Substitutions in a nanobody against a DUF2185 domain-containing protein

The target was a DUF2185 domain-containing protein from Clostridia: MKMNFFTALSRRKNDCTNFPFSDKPNTACFTCSHVLEEHKPILYVSHDEDGYWSFLCGGSHTEKEMRLVALSEILDIDGSMADLAGLDYGQYAEAEDEKGNWVVGRE

The starting nanobody, numbered sequentially rather than by an antibody scheme, was: QLQLVESGGGLVQAGGSMRLSCAASGFTGIKGMGWHRQAPGKQRELVAKISDDGTIYDDSVKGRFTISRDNTKNTVYLQMNSLKVEDTAVYYCAAEFRTSRYSIKYWGQGTQVTVSS

Predicted structure:
């Protein structure tokens, strides 16, 4: 059963929800004050082992700079984040700029 | 926006019991929920926490307090038995969101628990 879900999920992702992530639109996720309040571009995205998503600018962060938003709010900020909805648990993506040249890694 | 609504506080005699509830709304994916308390003139301190990793209790309440949750309602409960005057405090619900590098803890408004002798 589990192995069959990989193929089914890939084929049905857009058909099932109209929402590009498998997570619910009101799922809590992390961003930073730089993205949310200063409107800097999202240049770092991670899907951690526990299933939390983070959407951060490309700089360094302290805990005081972290913010919680609904996952749907991330798409309102930057709809291109839908392209990264396929990141698996423990993966991250980085870009140098807003051109969308993402480099995927594992934490 | 996350909302945490505590209920169940009030006045109780020493030796009595009381059950606190905290309902979370607005977000899903809360990693852990718990209770802290702040007695007059003291710092807010952990009472009990429940997460996917299990439960944690402060030593002063072990065996007397039980934390539980209903995942279908995003609600956490604190059953408080054998209450002591020293348990008098404002009790705050907390929700924790945690990654490997960051955590954010969100607080409710608090509910007063007063234990009279």
């Amino acid at each position: 059963m589990k192995m069959n879900f990989f193929t089914a999920l890939s084929r049905r992702k857009n058909d099932c929800t109209n929402f590009p992530f498998s997570d619910k639109p009101n799922t809590a996720c992390f961003t930073c004050s730089h993205v949310l309040e200063e409107h800097k571009p999202i240049l770092y995205v991670s899907h951690d082992e526990d299933g939390y998503w983070s959407f951060l600018c490309g700089g360094s962060h302290t805990e005081k700079e972290m913010r919680l938003v609904a996952l749907s709010e991330i798409l309102d900020i930057d709809g291109s984040m839908a392209d990264l909805a396929g990141l698996d648990y423990g993966q991250y993506a980085e870009a140098e700029d807003e051109k969308g040249n993402w480099v995927v890694g594992r934490e | 926006q996350l909302q945490l609504v505590e209920s169940g506080g009030g006045l109780v005699q020493a030796g009595g019991s009381m059950r606190l509830s905290c309902a979370a709304s607005g977000f899903t994916g809360i990693k852990g929920m718990g209770w802290h308390r702040q007695a007059p003139g003291k710092q807010r301190e952990l009472v009990a926490k429940i997460s996917d990793d299990g439960t944690i209790y402060d030593d002063s309440v072990k065996g007397r307090f039980t934390i539980s949750r209903d995942n279908t309602k995003n609600t956490v409960y604190l059953q408080m038995n054998s209450l002591k005057v020293e348990d008098t405090a404002v009790y705050y619900c907390a929700a924790e969101f945690r990654t490997s590098r960051y955590s954010i803890k969100y607080w409710g408004q608090g509910t007063q628990v007063t234990v009279s002798s």

All structures and binding outcomes described here were computed, and none was measured.

1. For the binder in complex with the target, R98W in CDR3 was predicted to enhance affinity. The arginine had only grazed target F30, D48, D50 and Y52, and the tryptophan stayed in light contact with F30 and Y52. A broad ring may have suited these aromatic neighbors, although such faint contacts did not fully explain the gain. This variant became the running best.

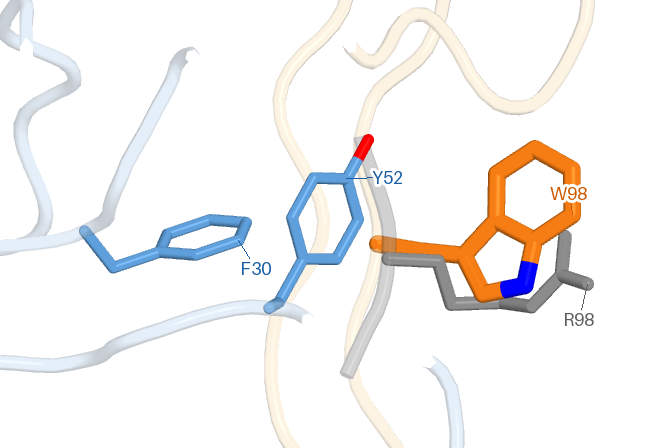
R98W is shown beside target F30 and Y52, with the old side chain gray, the new one orange and the target's residues blue. In every panel, a dashed line is a polar contact in that particular model; some don't hold up in repeat predictions, and the text doesn't count them.

2. Carrying T99R in CDR3, the binder was expected to attach far less firmly. The threonine had rested against target F30 and Y52, whereas the arginine variant could not be placed reliably. A long, charged side chain may have fitted poorly against these rings. T99 was kept.

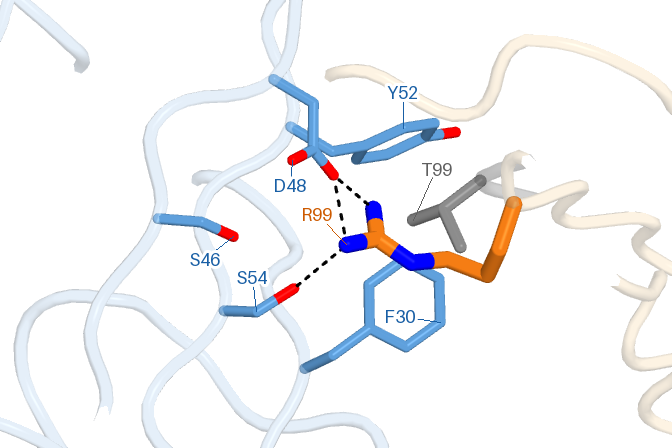
T99R is shown with target F30, S46, D48, Y52 and S54.

3. The computed effect of Y102R, also in CDR3, on binding was strongly unfavorable. The tyrosine had lain against target H61 and M66, while the arginine kept M66 and met F30 instead of H61. A flat aromatic ring probably matched the histidine and methionine better than a flexible cation did. Y102 stayed.

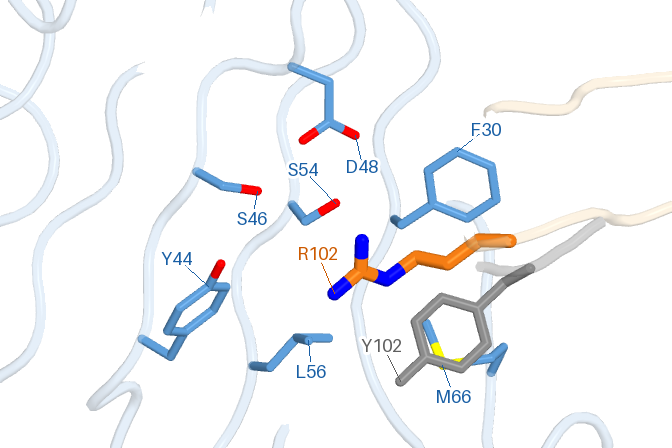
Y102R is shown among target residues including F30, D48 and M66.

4. The CDR3 substitution F97A was predicted to reduce affinity greatly. The phenylalanine had covered target A28, Y52 and L68, and with alanine no dependable binding arrangement emerged. Removing the ring presumably left this largely nonpolar patch without a partner. The running best was unchanged.

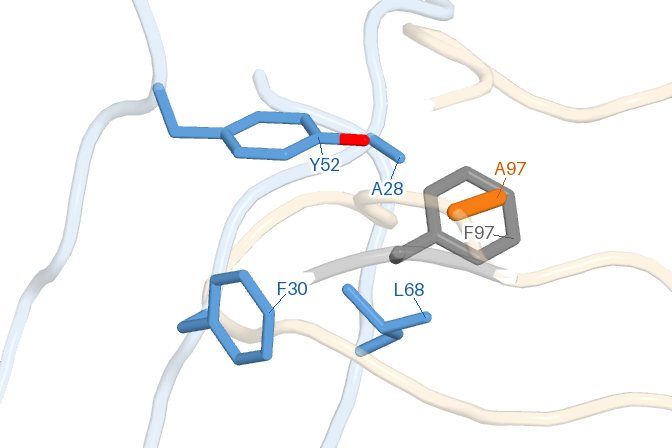
The F97A variant is laid onto the earlier design's pose, beside target A28, F30, Y52 and L68.

5. With S103D in CDR3, the binder was modelled as holding the target much less firmly. Both serine and aspartate made only glancing contact with target E63. The substitution put a negative charge near that glutamate, so repulsion was a plausible cause of the loss. S103 was retained.

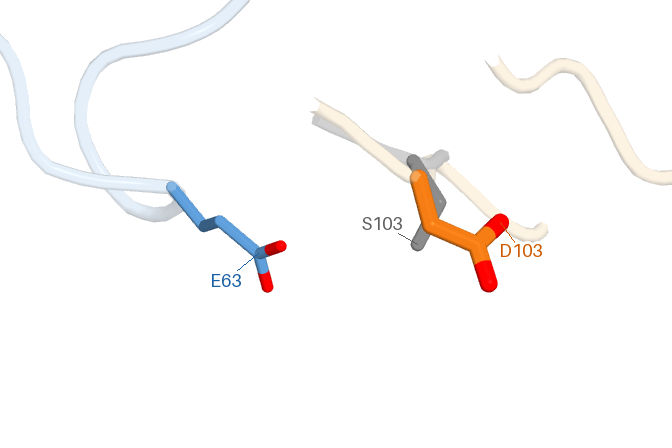
S103D is shown with target E63.

6. In CDR1, K31E had a strongly unfavorable predicted effect on binding. The lysine had leaned on target D50 and Y52 and formed a salt bridge with D50. The glutamate variant gave no trustworthy placement, but reversing the charge would be expected to turn that attraction into repulsion. K31 remained.

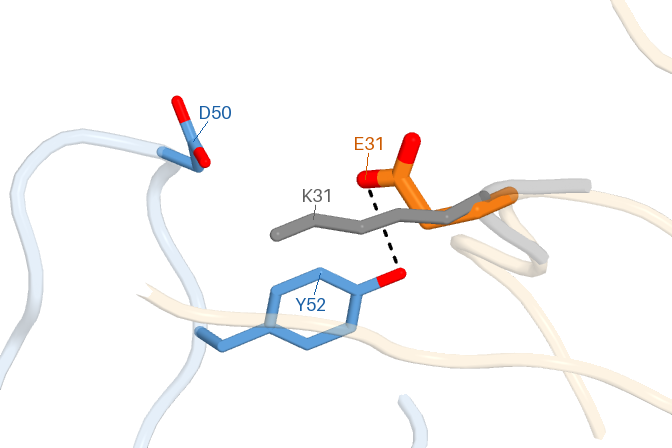
K31E is shown with target D50 and Y52.

7. Back in CDR3, W98M was computed to lower affinity sharply. Like the tryptophan, the methionine brushed target F30 and Y52, and it also skimmed D50. Binder K31 gained a backbone hydrogen bond to target Y52. These contacts did not account for the drop, though the size or rigidity of the ring may have mattered. W98 was kept.

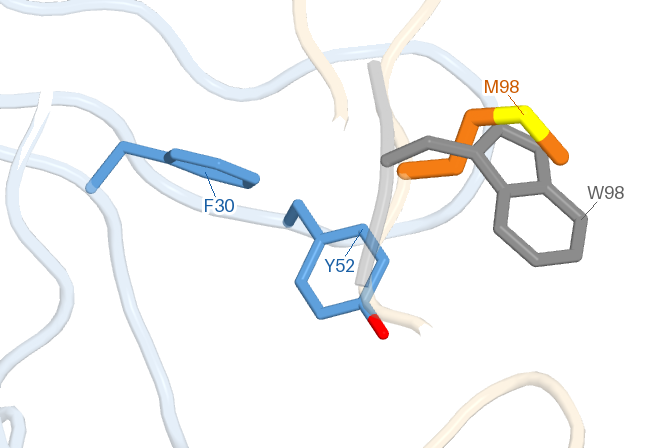
W98M is shown with target F30 and Y52.

8. Carrying T99W, the binder was expected to attach far more weakly. Where threonine had met target F30 and Y52, tryptophan reached F30, H61, T62, E63 and M66, and the binder shifted on the target. Binder F27 lost its hold on target A28, L68 and V69, and binder L2 took its place. Together with T99R, this suggested that position 99 needed a small side chain, and that extra local contact could come at the expense of another loop. The substitution was dropped.

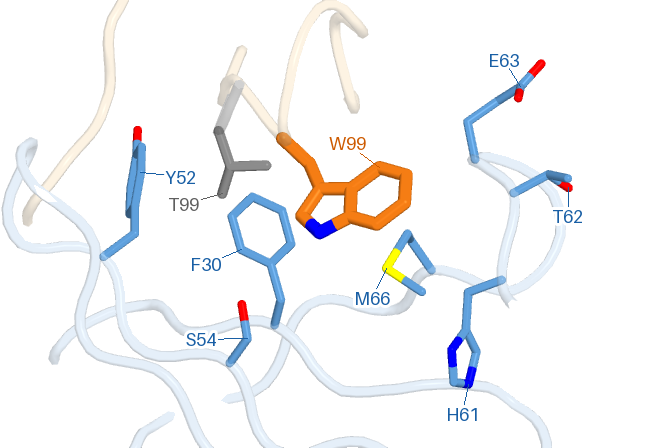
T99W is shown among target residues including F30, Y52, H61, E63 and M66.

9. The predicted effect of F27L in CDR1 on binding was favorable. The phenylalanine had spread over target A28, L68, V69 and A70, while the leucine settled against just A28 and A70. The smaller footprint did not itself explain the gain, but leucine may have fitted more comfortably beside these alanines while staying nonpolar. The running best now carried F27L and R98W.

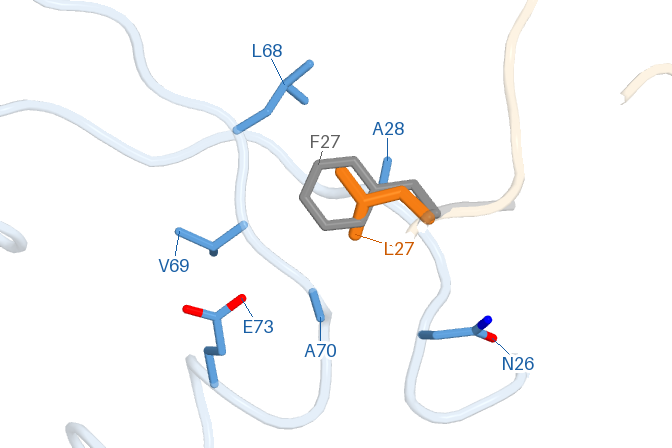
F27L is shown with target N26, A28, L68, V69, A70 and E73.

10. The neighboring substitution T28N was computed to be roughly neutral for affinity. Both residues formed backbone-to-backbone hydrogen bonds with target N26 and A28, and the asparagine added packing against N26. Main-chain bonds need no particular side-chain atoms, which probably explained the tolerance. With no clear gain, T28 stayed.

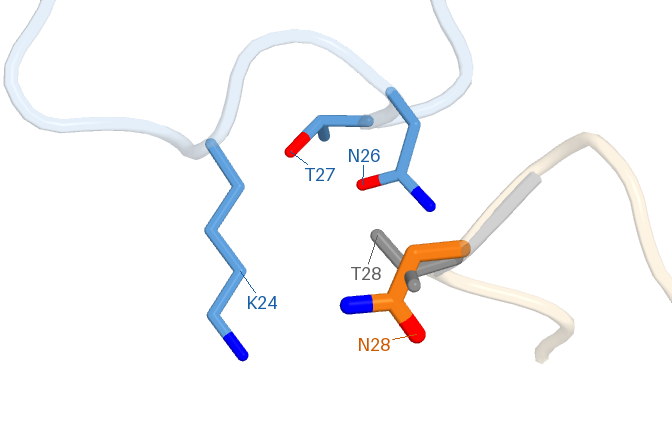
T28N is shown with target K24, N26 and T27.

11. With F97I, the binder was predicted to attach much less firmly. The isoleucine kept target Y52 and L68 but traded A28 for F30, and binder K31 gained a backbone hydrogen bond to target Y52. Taken with F97A, the result suggested that nonpolar character alone was insufficient, and that the site favored the reach and flat face of phenylalanine. F97 was retained.

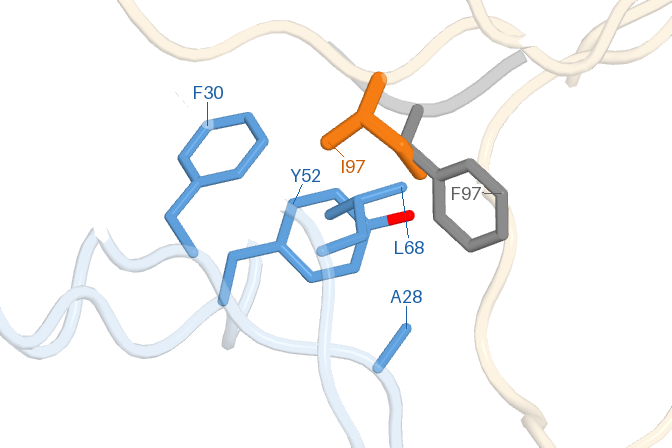
F97I is shown with target A28, F30, Y52 and L68.

12. The modelled effect of W98E on binding was unfavorable. Light contact with target F30 and Y52 gave way to light contact with D50 and Y52. Binder K31 lost its salt bridge to target D50 and hydrogen-bonded to that residue's backbone instead. Besides removing the ring, placing an acid near D50 may have disturbed the charge pair. W98 stayed.

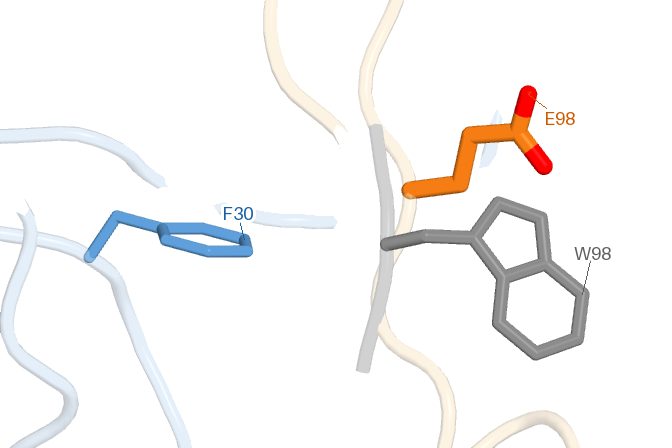
W98E is shown with target F30.

13. L27V was predicted to cause a large reduction in affinity. The valine kept the leucine's contacts with target A28 and A70 and added L68, so lost contacts were not the explanation. Since leucine had outperformed both phenylalanine and valine, shape probably mattered here, with the ring perhaps too bulky and valine too short or branched too near the backbone. L27 was kept.

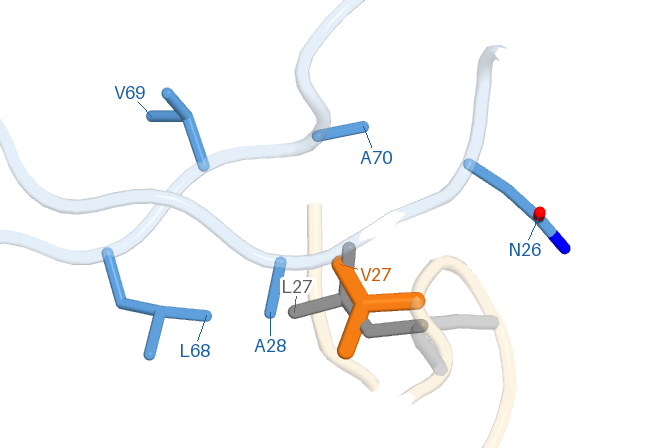
L27V is shown with target N26, A28, L68, V69 and A70.

14. Carrying I104K in CDR3, the binder was expected to attach less firmly. The isoleucine had nestled among target F30, M66, R67 and L68. The lysine retained M66 and L68 and made a hydrogen bond to the M66 backbone. That bond apparently did not repay the lost packing and the cost of a charge on a mostly nonpolar surface. I104 remained.

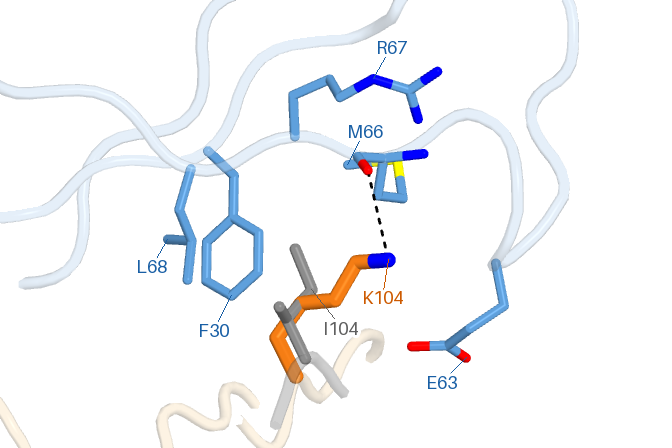
I104K is shown with target F30, E63, M66, R67 and L68.

15. The computed effect of R101G in CDR3 on binding was unfavorable. The arginine had only skimmed target E63, and the glycine made no consistent target contact, although binder T99 gained a hydrogen bond to target D48. The loss may have reflected weaker attraction to E63 or a floppier loop, but the contacts left this unsettled. R101 was kept.

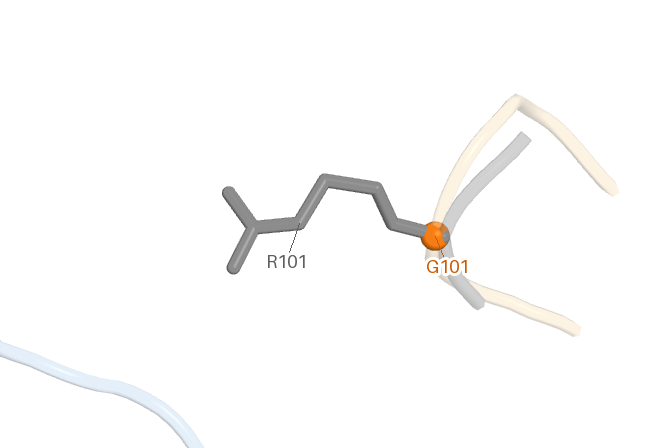
R101G is shown with no target residue close enough to be drawn.

16. At the end of CDR3, Y106N was predicted to leave affinity about the same. The tyrosine had rested on target L68, which the asparagine hardly reached. This contact therefore seemed to contribute little, and the running best kept Y106.

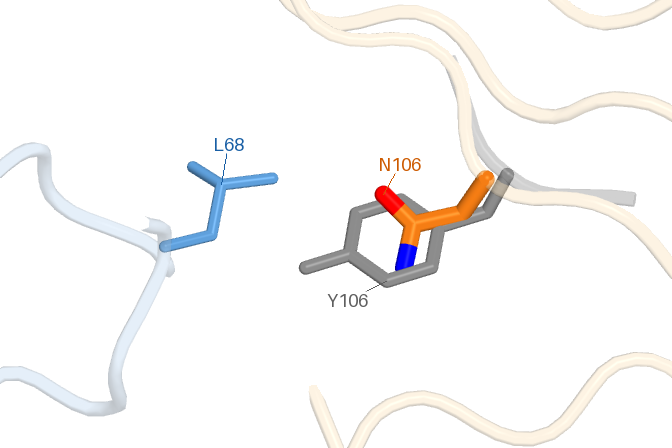
Y106N is shown with target L68.

The best design overall carried F27L and R98W: QLQLVESGGGLVQAGGSMRLSCAASGLTGIKGMGWHRQAPGKQRELVAKISDDGTIYDDSVKGRFTISRDNTKNTVYLQMNSLKVEDTAVYYCAAEFWTSRYSIKYWGQGTQVTVSS

It was predicted to bind far better than the starting nanobody, with moderate confidence in the modelled interface.

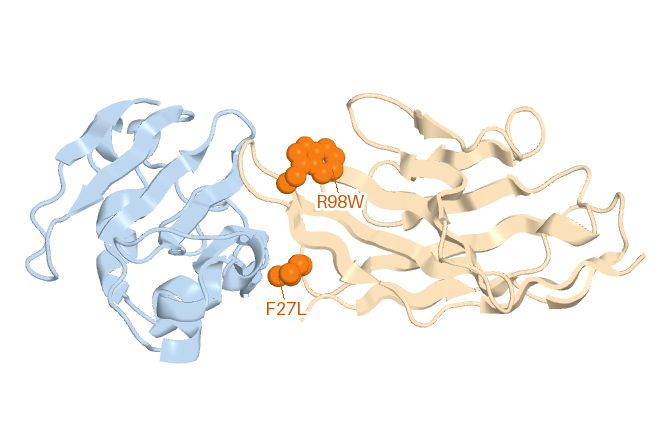
The whole final complex is shown with the target pale blue, the binder pale orange and the side chains changed by F27L and R98W as orange spheres.

The predictions favored a binder that covered the target's nonpolar and aromatic surface with closely matched shapes. In CDR3, that meant phenylalanine at 97 against target A28, Y52 and L68, a small residue such as threonine at 99 against F30, tyrosine at 102 against H61 and M66, and isoleucine at 104 among F30, M66, R67 and L68. Tryptophan was the preferred residue of those tried at 98, despite its light contact. In CDR1, they favored leucine at 27 beside target A28 and A70, and a positive charge at 31 paired with D50.

Backbone hydrogen bonds from binder T28, G29 and S103 completed the modelled interface, and positions 28 and 106 each tolerated asparagine. The predictions disfavored acidic residues at binder positions 31, 98 and 103, near target D50 or E63, as well as large side chains at 99 and positive ones at 102 or 104. They also weighed against valine at 27, glycine at 101 and the loss of the aromatic ring at 97 or 98.